Mutations in a minibinder against a Solirubrobacterales STAS domain

The binder covers a stretch of helices and adjoining loops on a STAS domain-containing protein from Solirubrobacterales, a surface that mixes hydrophobic, polar and charged side chains. All structures here are predicted, and every outcome is computed from them rather than measured.

Target sequence: MKQPPAVTILTGELDLHASRTLGQRLSEEVGAGVTASDVILDLSAVSFIDSSALGVIVQADQRLGRQGRGLALVAPEGTAAADLVKITHVDRSLRVAATREEAQARLAETTTATATAATATAAANGDTAAPPPTPS

Starting binder, 73 residues: SNPPIRRITVEVDGEEYPAYYRIDKKGKVRLVMFNEVDREIFKDFGELYGEENFEEGEELHDAVLEQVKKEVQ

Each design mutates the working design, meaning the best binder so far, and is compared with it. Mutated positions always belong to the binder.

Design 1. Y20→F in strand 2, together with F54→Y in helix 2, probably makes no real difference to predicted affinity. Position 20 rests against target I87 with or without its hydroxyl. The new Y54 keeps the phenylalanine's contacts with target L16 and R20 and adds a hydrogen bond to the L16 backbone. Both mutations preserve an aromatic ring, which may matter more at these sites than the hydroxyl. The starting binder remains the working design.

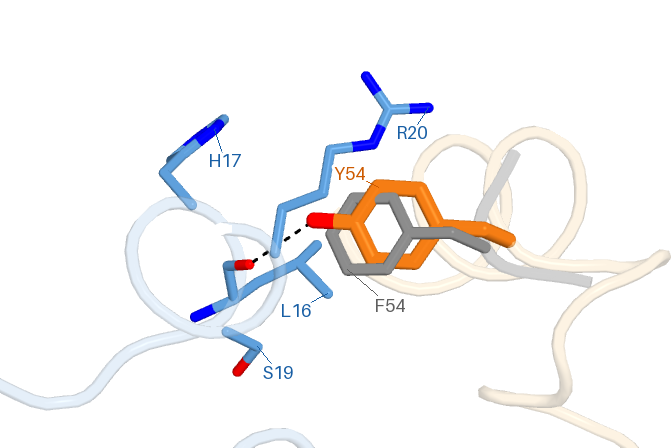
F54→Y beside target L16, H17, S19 and R20, with the old side chain in gray, the new one in orange and target residues in blue. Here and below, any dashes link polar atoms that lie close in one sampled model; only those that persist from model to model count as bonds in the text.

Design 2. For F42→T in helix 1 and E55→A in helix 2, the computed call is no difference. F42 reaches a hydrophobic cluster formed by target L54, V58 and V90, whereas the smaller threonine retains only V58. Position 55 makes no lasting contact with the target as either residue. The lost packing carries no evident net cost, which suggests that position 42 does not need a large ring. Neither mutation is kept.

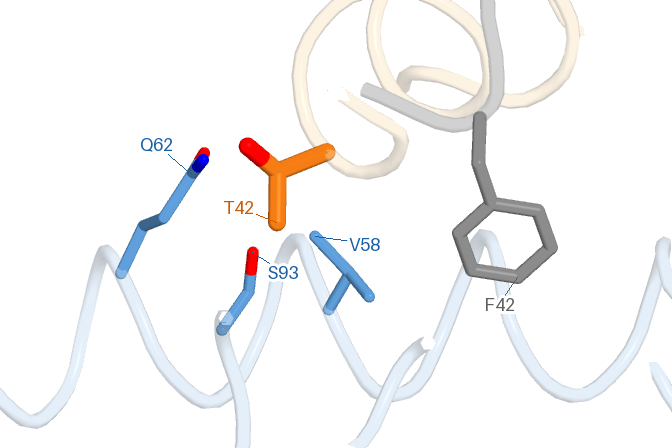
F42→T near target V58, Q62 and S93, with the earlier binder overlaid on the new pose.

Design 3. Given V32→I in strand 3, predicted binding stays level. V32 lies against target F48 and forms a backbone-to-backbone hydrogen bond with target S51. Isoleucine preserves both, and its backbone makes a further hydrogen bond with S51. The residues are both hydrophobic and β-branched, well suited to a strand, and the extra carbon appears to be accommodated without benefit. V32 stays.

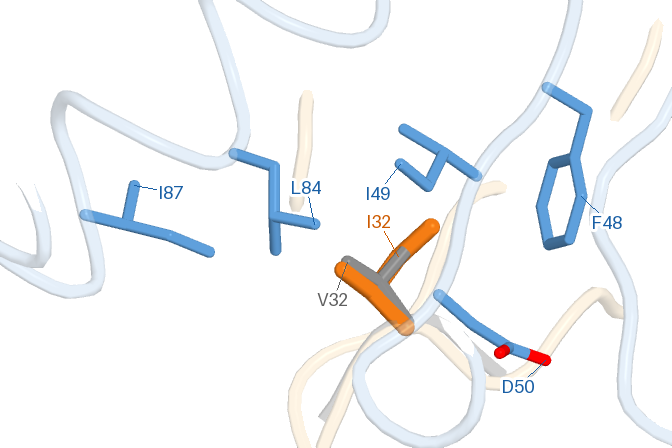
V32→I among target F48, I49, D50, L84 and I87.

Design 4. R30→E and L31→V, neighbors in strand 3, greatly weaken predicted binding to the target. In the working design, R30 forms salt bridges with target E13 and D15 and leans on target F48, while L31 only grazes target F48 and D50. The mutant cannot be placed reliably on the target, so its contacts are unknown. A glutamate facing this acidic loop would turn attraction into repulsion, a plausible cause of the loss, but L31→V may also contribute. Both are discarded.

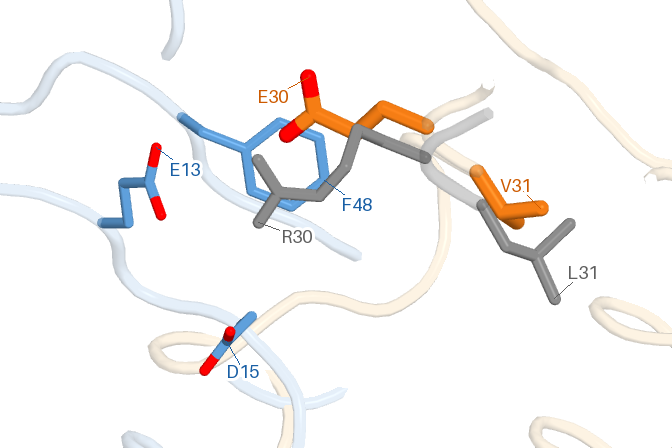
R30→E and L31→V near target E13, D15 and F48, with the mutant overlaid on the working design's pose.

Design 5. For V32→D in strand 3 and E58→D in helix 2, the predicted verdict is strongly unfavorable. Beforehand, V32 meets target F48 and S51, and E58 touches target L16 while forming a salt bridge with target R20. Afterward, no dependable binding pose emerges. Aspartate at position 32 would put a charge beside an aromatic ring, at a site that accepts valine and isoleucine, and it is also a poor strand former. That makes V32→D the likelier cause, although the shortening at position 58 is not tested separately. The working design is unchanged.

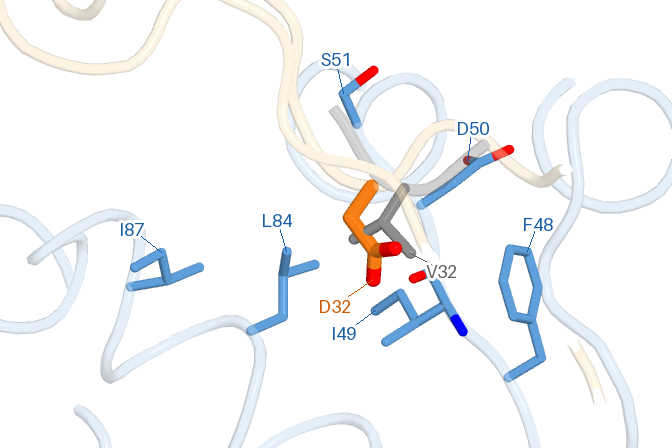
V32→D with target F48, D50, S51 and I87 among the surrounding residues.

Design 6. R39→H, in the loop before helix 1, probably leaves modelled affinity where it is. The arginine only brushes target R92 and S93, whereas histidine sits against S93 and hydrogen-bonds to it. Nearby, binder F42 trades its contact with target V58 for one with T88, and binder F45 gains target S52. These small rearrangements seem to bring no net advantage, perhaps because a hydrogen bond at the rim of an interface competes with water. R39 is retained.

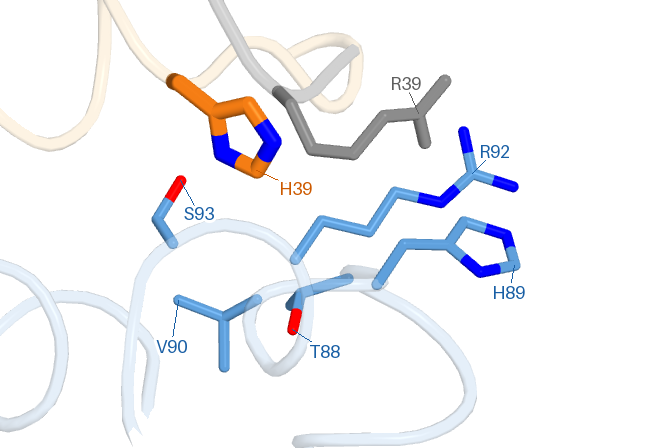
R39→H near target T88, H89, V90, R92 and S93.

Design 7. For L31→R in strand 3, the computed call is far worse. The leucine has only glancing contact with target F48 and D50, yet the arginine mutant has no trustworthy pose on the target. Direct contacts therefore do not explain the result. Side chains alternate faces along a strand, so L31 probably points into the binder's own core, where a charge could disrupt the strand that presents R30 and V32. This sensitivity is another reason not to assign the loss in design 4 to R30→E alone. L31 stays.

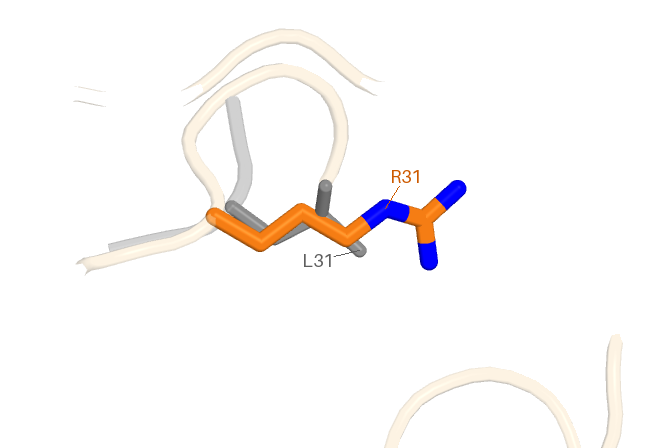
L31→R, with the mutant overlaid on the working design's pose and no target residue close enough to be drawn.

Design 8. Given N2→W in the N-terminal loop, predicted binding drops. N2 hydrogen-bonds to the backbone of target G78 and T79 and to target D83. Tryptophan loses these bonds and merely skims G78, and a new contact between binder F45 and target G55 does not make up the difference. The bulky ring appears unable to settle against this loop, giving up polar contacts without useful packing in return. The mutation is dropped.

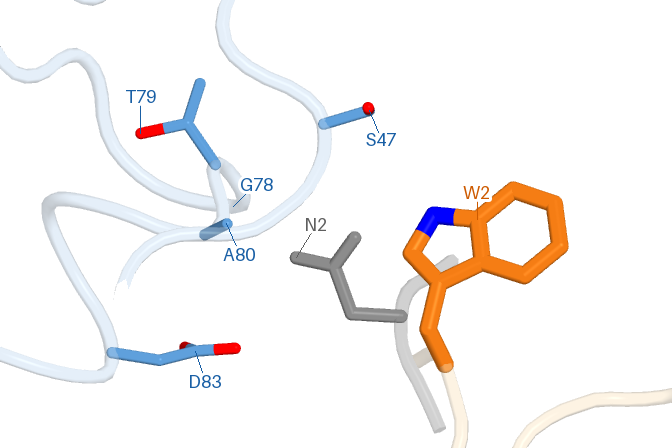
N2→W beside target G78, T79, A80 and D83.

Design 9. K28→E in strand 3 leaves predicted binding as it is. Neither side chain engages the target consistently, and the only gain elsewhere is a contact between binder F42 and target T88. Unlike position 30, this site has no charged partner across the interface, which probably explains why reversing its charge matters so little. The starting binder is still the working design.

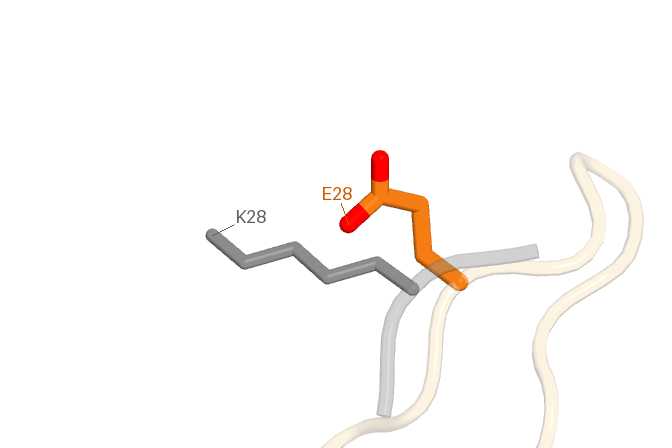
K28→E, with no target residue close enough to be drawn.

Design 10. For G50→S in the loop after helix 1 and E58→K in helix 2, the predicted verdict is favorable. G50 lies just within reach of target Q59, and the serine has no persistent target contact in this model. K58 keeps the contact with target L16 but gives up the glutamate's salt bridge to target R20, so that bridge is evidently dispensable. The contacts do not account for the improvement. Serine may restrict a flexible loop, or lysine may suit the acid-rich helix 2, but neither mutation is tested alone. Both enter the working design.

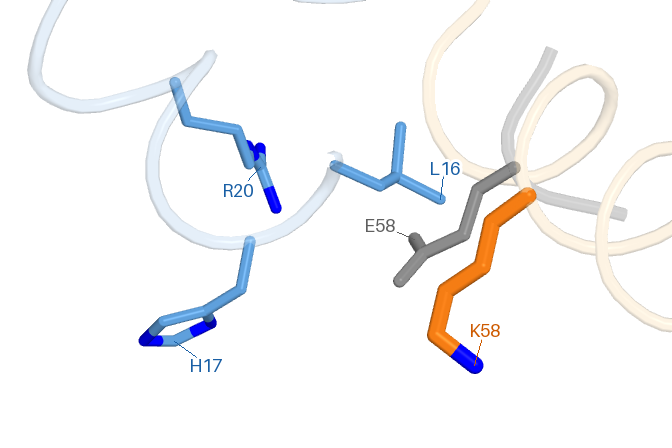
E58→K near target L16, H17 and R20.

Design 11. N2→P in the N-terminal loop, combined with F42→V in helix 1, probably brings a gain in predicted affinity. Proline exchanges the asparagine's hydrogen bonds to target G78 and D83 for packing against target T79 and A80. Valine keeps target V58 and V90, loses L54 and gains S93, while binder M33 loses touch with target S51. A compact, rigid proline may fit where tryptophan does not, replacing the lost hydrogen bonds with close contact. Valine resembles the threonine tolerated in design 2 but is fully nonpolar. The credit cannot be divided, and both mutations are carried forward.

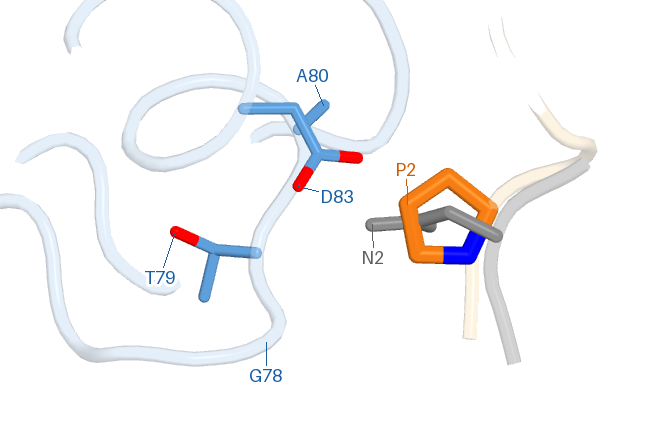
N2→P beside target G78, T79, A80 and D83.

Design 12. For Y49→F in helix 1, the computed call is worse. The tyrosine lies across target L16, S51 and S52, and phenylalanine keeps L16 and S52 but not S51. Binder V32 and M33 pick up contacts with S51, while binder I41 loses target T88 and binder V42 loses target V90 and S93. The hydroxyl plausibly suits this serine-rich spot and helps seat helix 1, since removing it alters contacts some distance away. Y49 is retained.

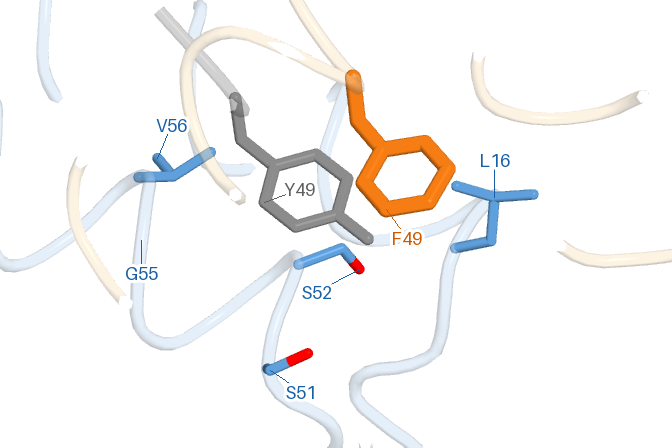
Y49→F among target L16, S51, S52, G55 and V56.

Design 13. Given M33→H in strand 3 and E51→Y in helix 2, predicted binding falls. M33 rests on target I87 and T88. Histidine keeps T88 and both touches and hydrogen-bonds to target S51, but it loses I87, and binder I41 again parts from T88. Position 51 of the binder stays clear of the target as either residue. The likely reading is that a new polar bond does not replace methionine's flexible, hydrophobic contact with I87, although an indirect effect of E51→Y remains possible. Neither mutation is adopted.

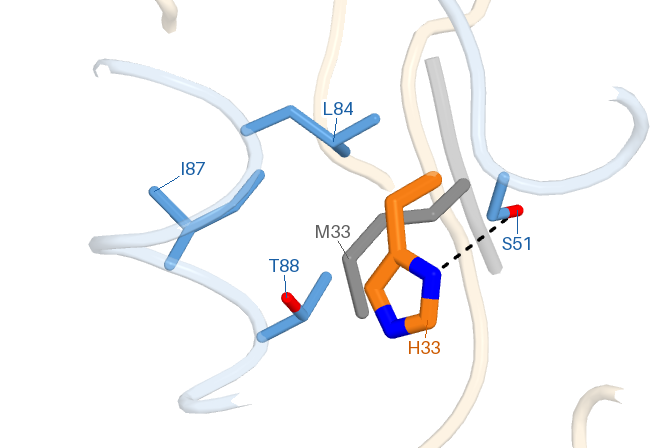
M33→H near target S51, L84, I87 and T88.

Design 14. D62→L in helix 2 strengthens predicted binding to the target. The aspartate hardly reaches target L16, whereas leucine packs against it, and binder Y49 gains a hydrogen bond to target S51. Replacing a carboxylate with a nonpolar side chain probably improves the hydrophobic cover that binder F54, K58 and H61 already give L16. Leucine also favors helices more than aspartate does. As the only mutation here, D62→L accounts for the gain, and it joins the working design.

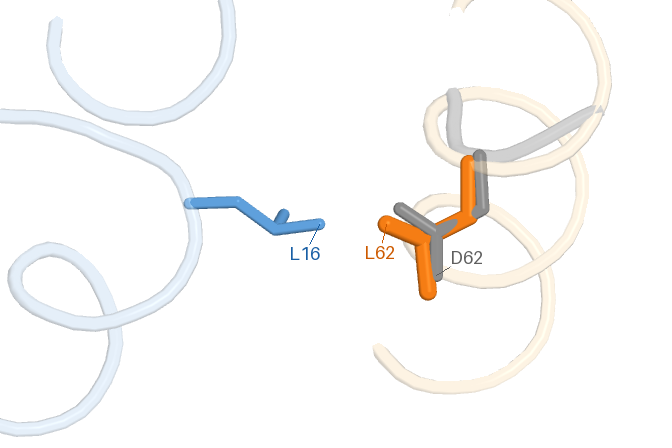
D62→L next to target L16.

Design 15. For E15→I in strand 2 and M33→S in strand 3, the predicted verdict is unfavorable. Binder position 15 has no sustained target contact before or after. M33 lies against target I87, but the short serine makes only marginal contact with target S51, L84, I87 and T88, and the hydrogen bond from binder Y49 to S51 disappears. As in design 13, a polar replacement gives up the packing with I87. This points to a need for hydrophobic reach at position 33, though both designs carry a second mutation. The working design stands.

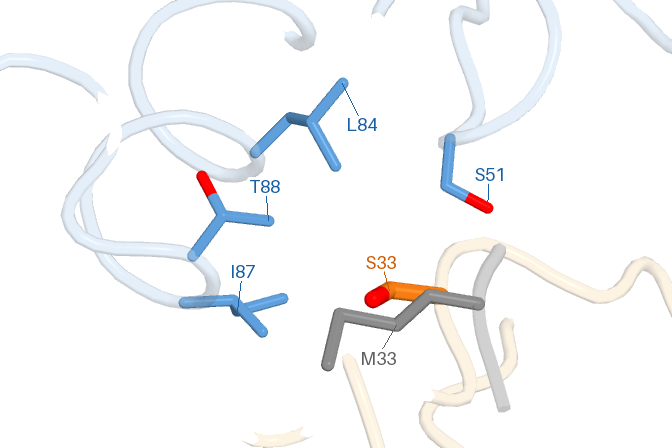
M33→S near target S51, L84, I87 and T88.

Design 16. F34→N in the loop after strand 3, with F54→L in helix 2, probably causes a large loss in predicted affinity. F34 scarcely meets target S51, and the asparagine forms a hydrogen bond to it through its backbone. F54 spans target L16, S19 and R20, whereas leucine leaves them and contacts target S52 instead. Elsewhere, binder V42 loses target V58 and S93, binder F45 shifts from target S51 to V58, and binder R22 gains target A80. Since tyrosine is tolerated at position 54, the missing ring is a plausible cause, but removing F34 could also disturb the binder's fold. Both mutations are rejected.

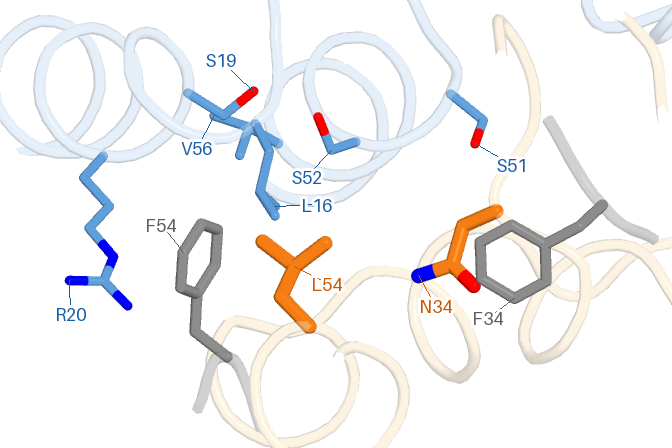
F54→L and F34→N near target L16, S19, R20, S51, S52 and V56.

The best binder overall is design 14, which carries N2→P, F42→V, G50→S, E58→K and D62→L. It is predicted to bind far better than the starting binder, and its interface is modelled with confidence. In the final model, binder S50 touches target Q59 and binder E55 forms a salt bridge with target R20, the former partner of E58.

Final binder: SPPPIRRITVEVDGEEYPAYYRIDKKGKVRLVMFNEVDREIVKDFGELYSEENFEEGKELHLAVLEQVKKEVQ

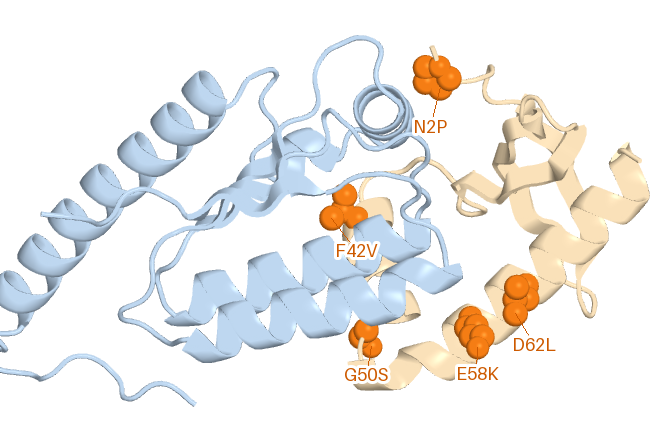
The final complex, with the target in pale blue, the binder in pale orange and side chains that differ from the start as orange spheres.

The predictions favor a binder that surrounds target L16 with nonpolar surface, using leucine at position 62 and an aromatic ring at 54, and that places a tyrosine at 49 against target S51 and S52. Along strand 3, they favor arginine at 30 facing target E13 and D15, leucine at 31, valine or isoleucine at 32 against target F48, and methionine at 33 against target I87. Binder I5 and an aromatic residue at 20 also cover I87, and binder R22 pairs with target D83. Proline at 2, against target T79 and A80, and valine at 42, against target V58 and V90, are favored as a pair, as are serine at 50 and lysine at 58.

The models argue against tryptophan at 2, arginine at 31 and removal of the Y49 hydroxyl. With less certainty, because other mutations accompany them, they also argue against acidic residues at 30 or 32, polar residues at 33, and loss of the rings at 34 and 54. An added hydrogen bond is not in itself a sign of better predicted binding to this target, particularly when it comes at the expense of hydrophobic packing.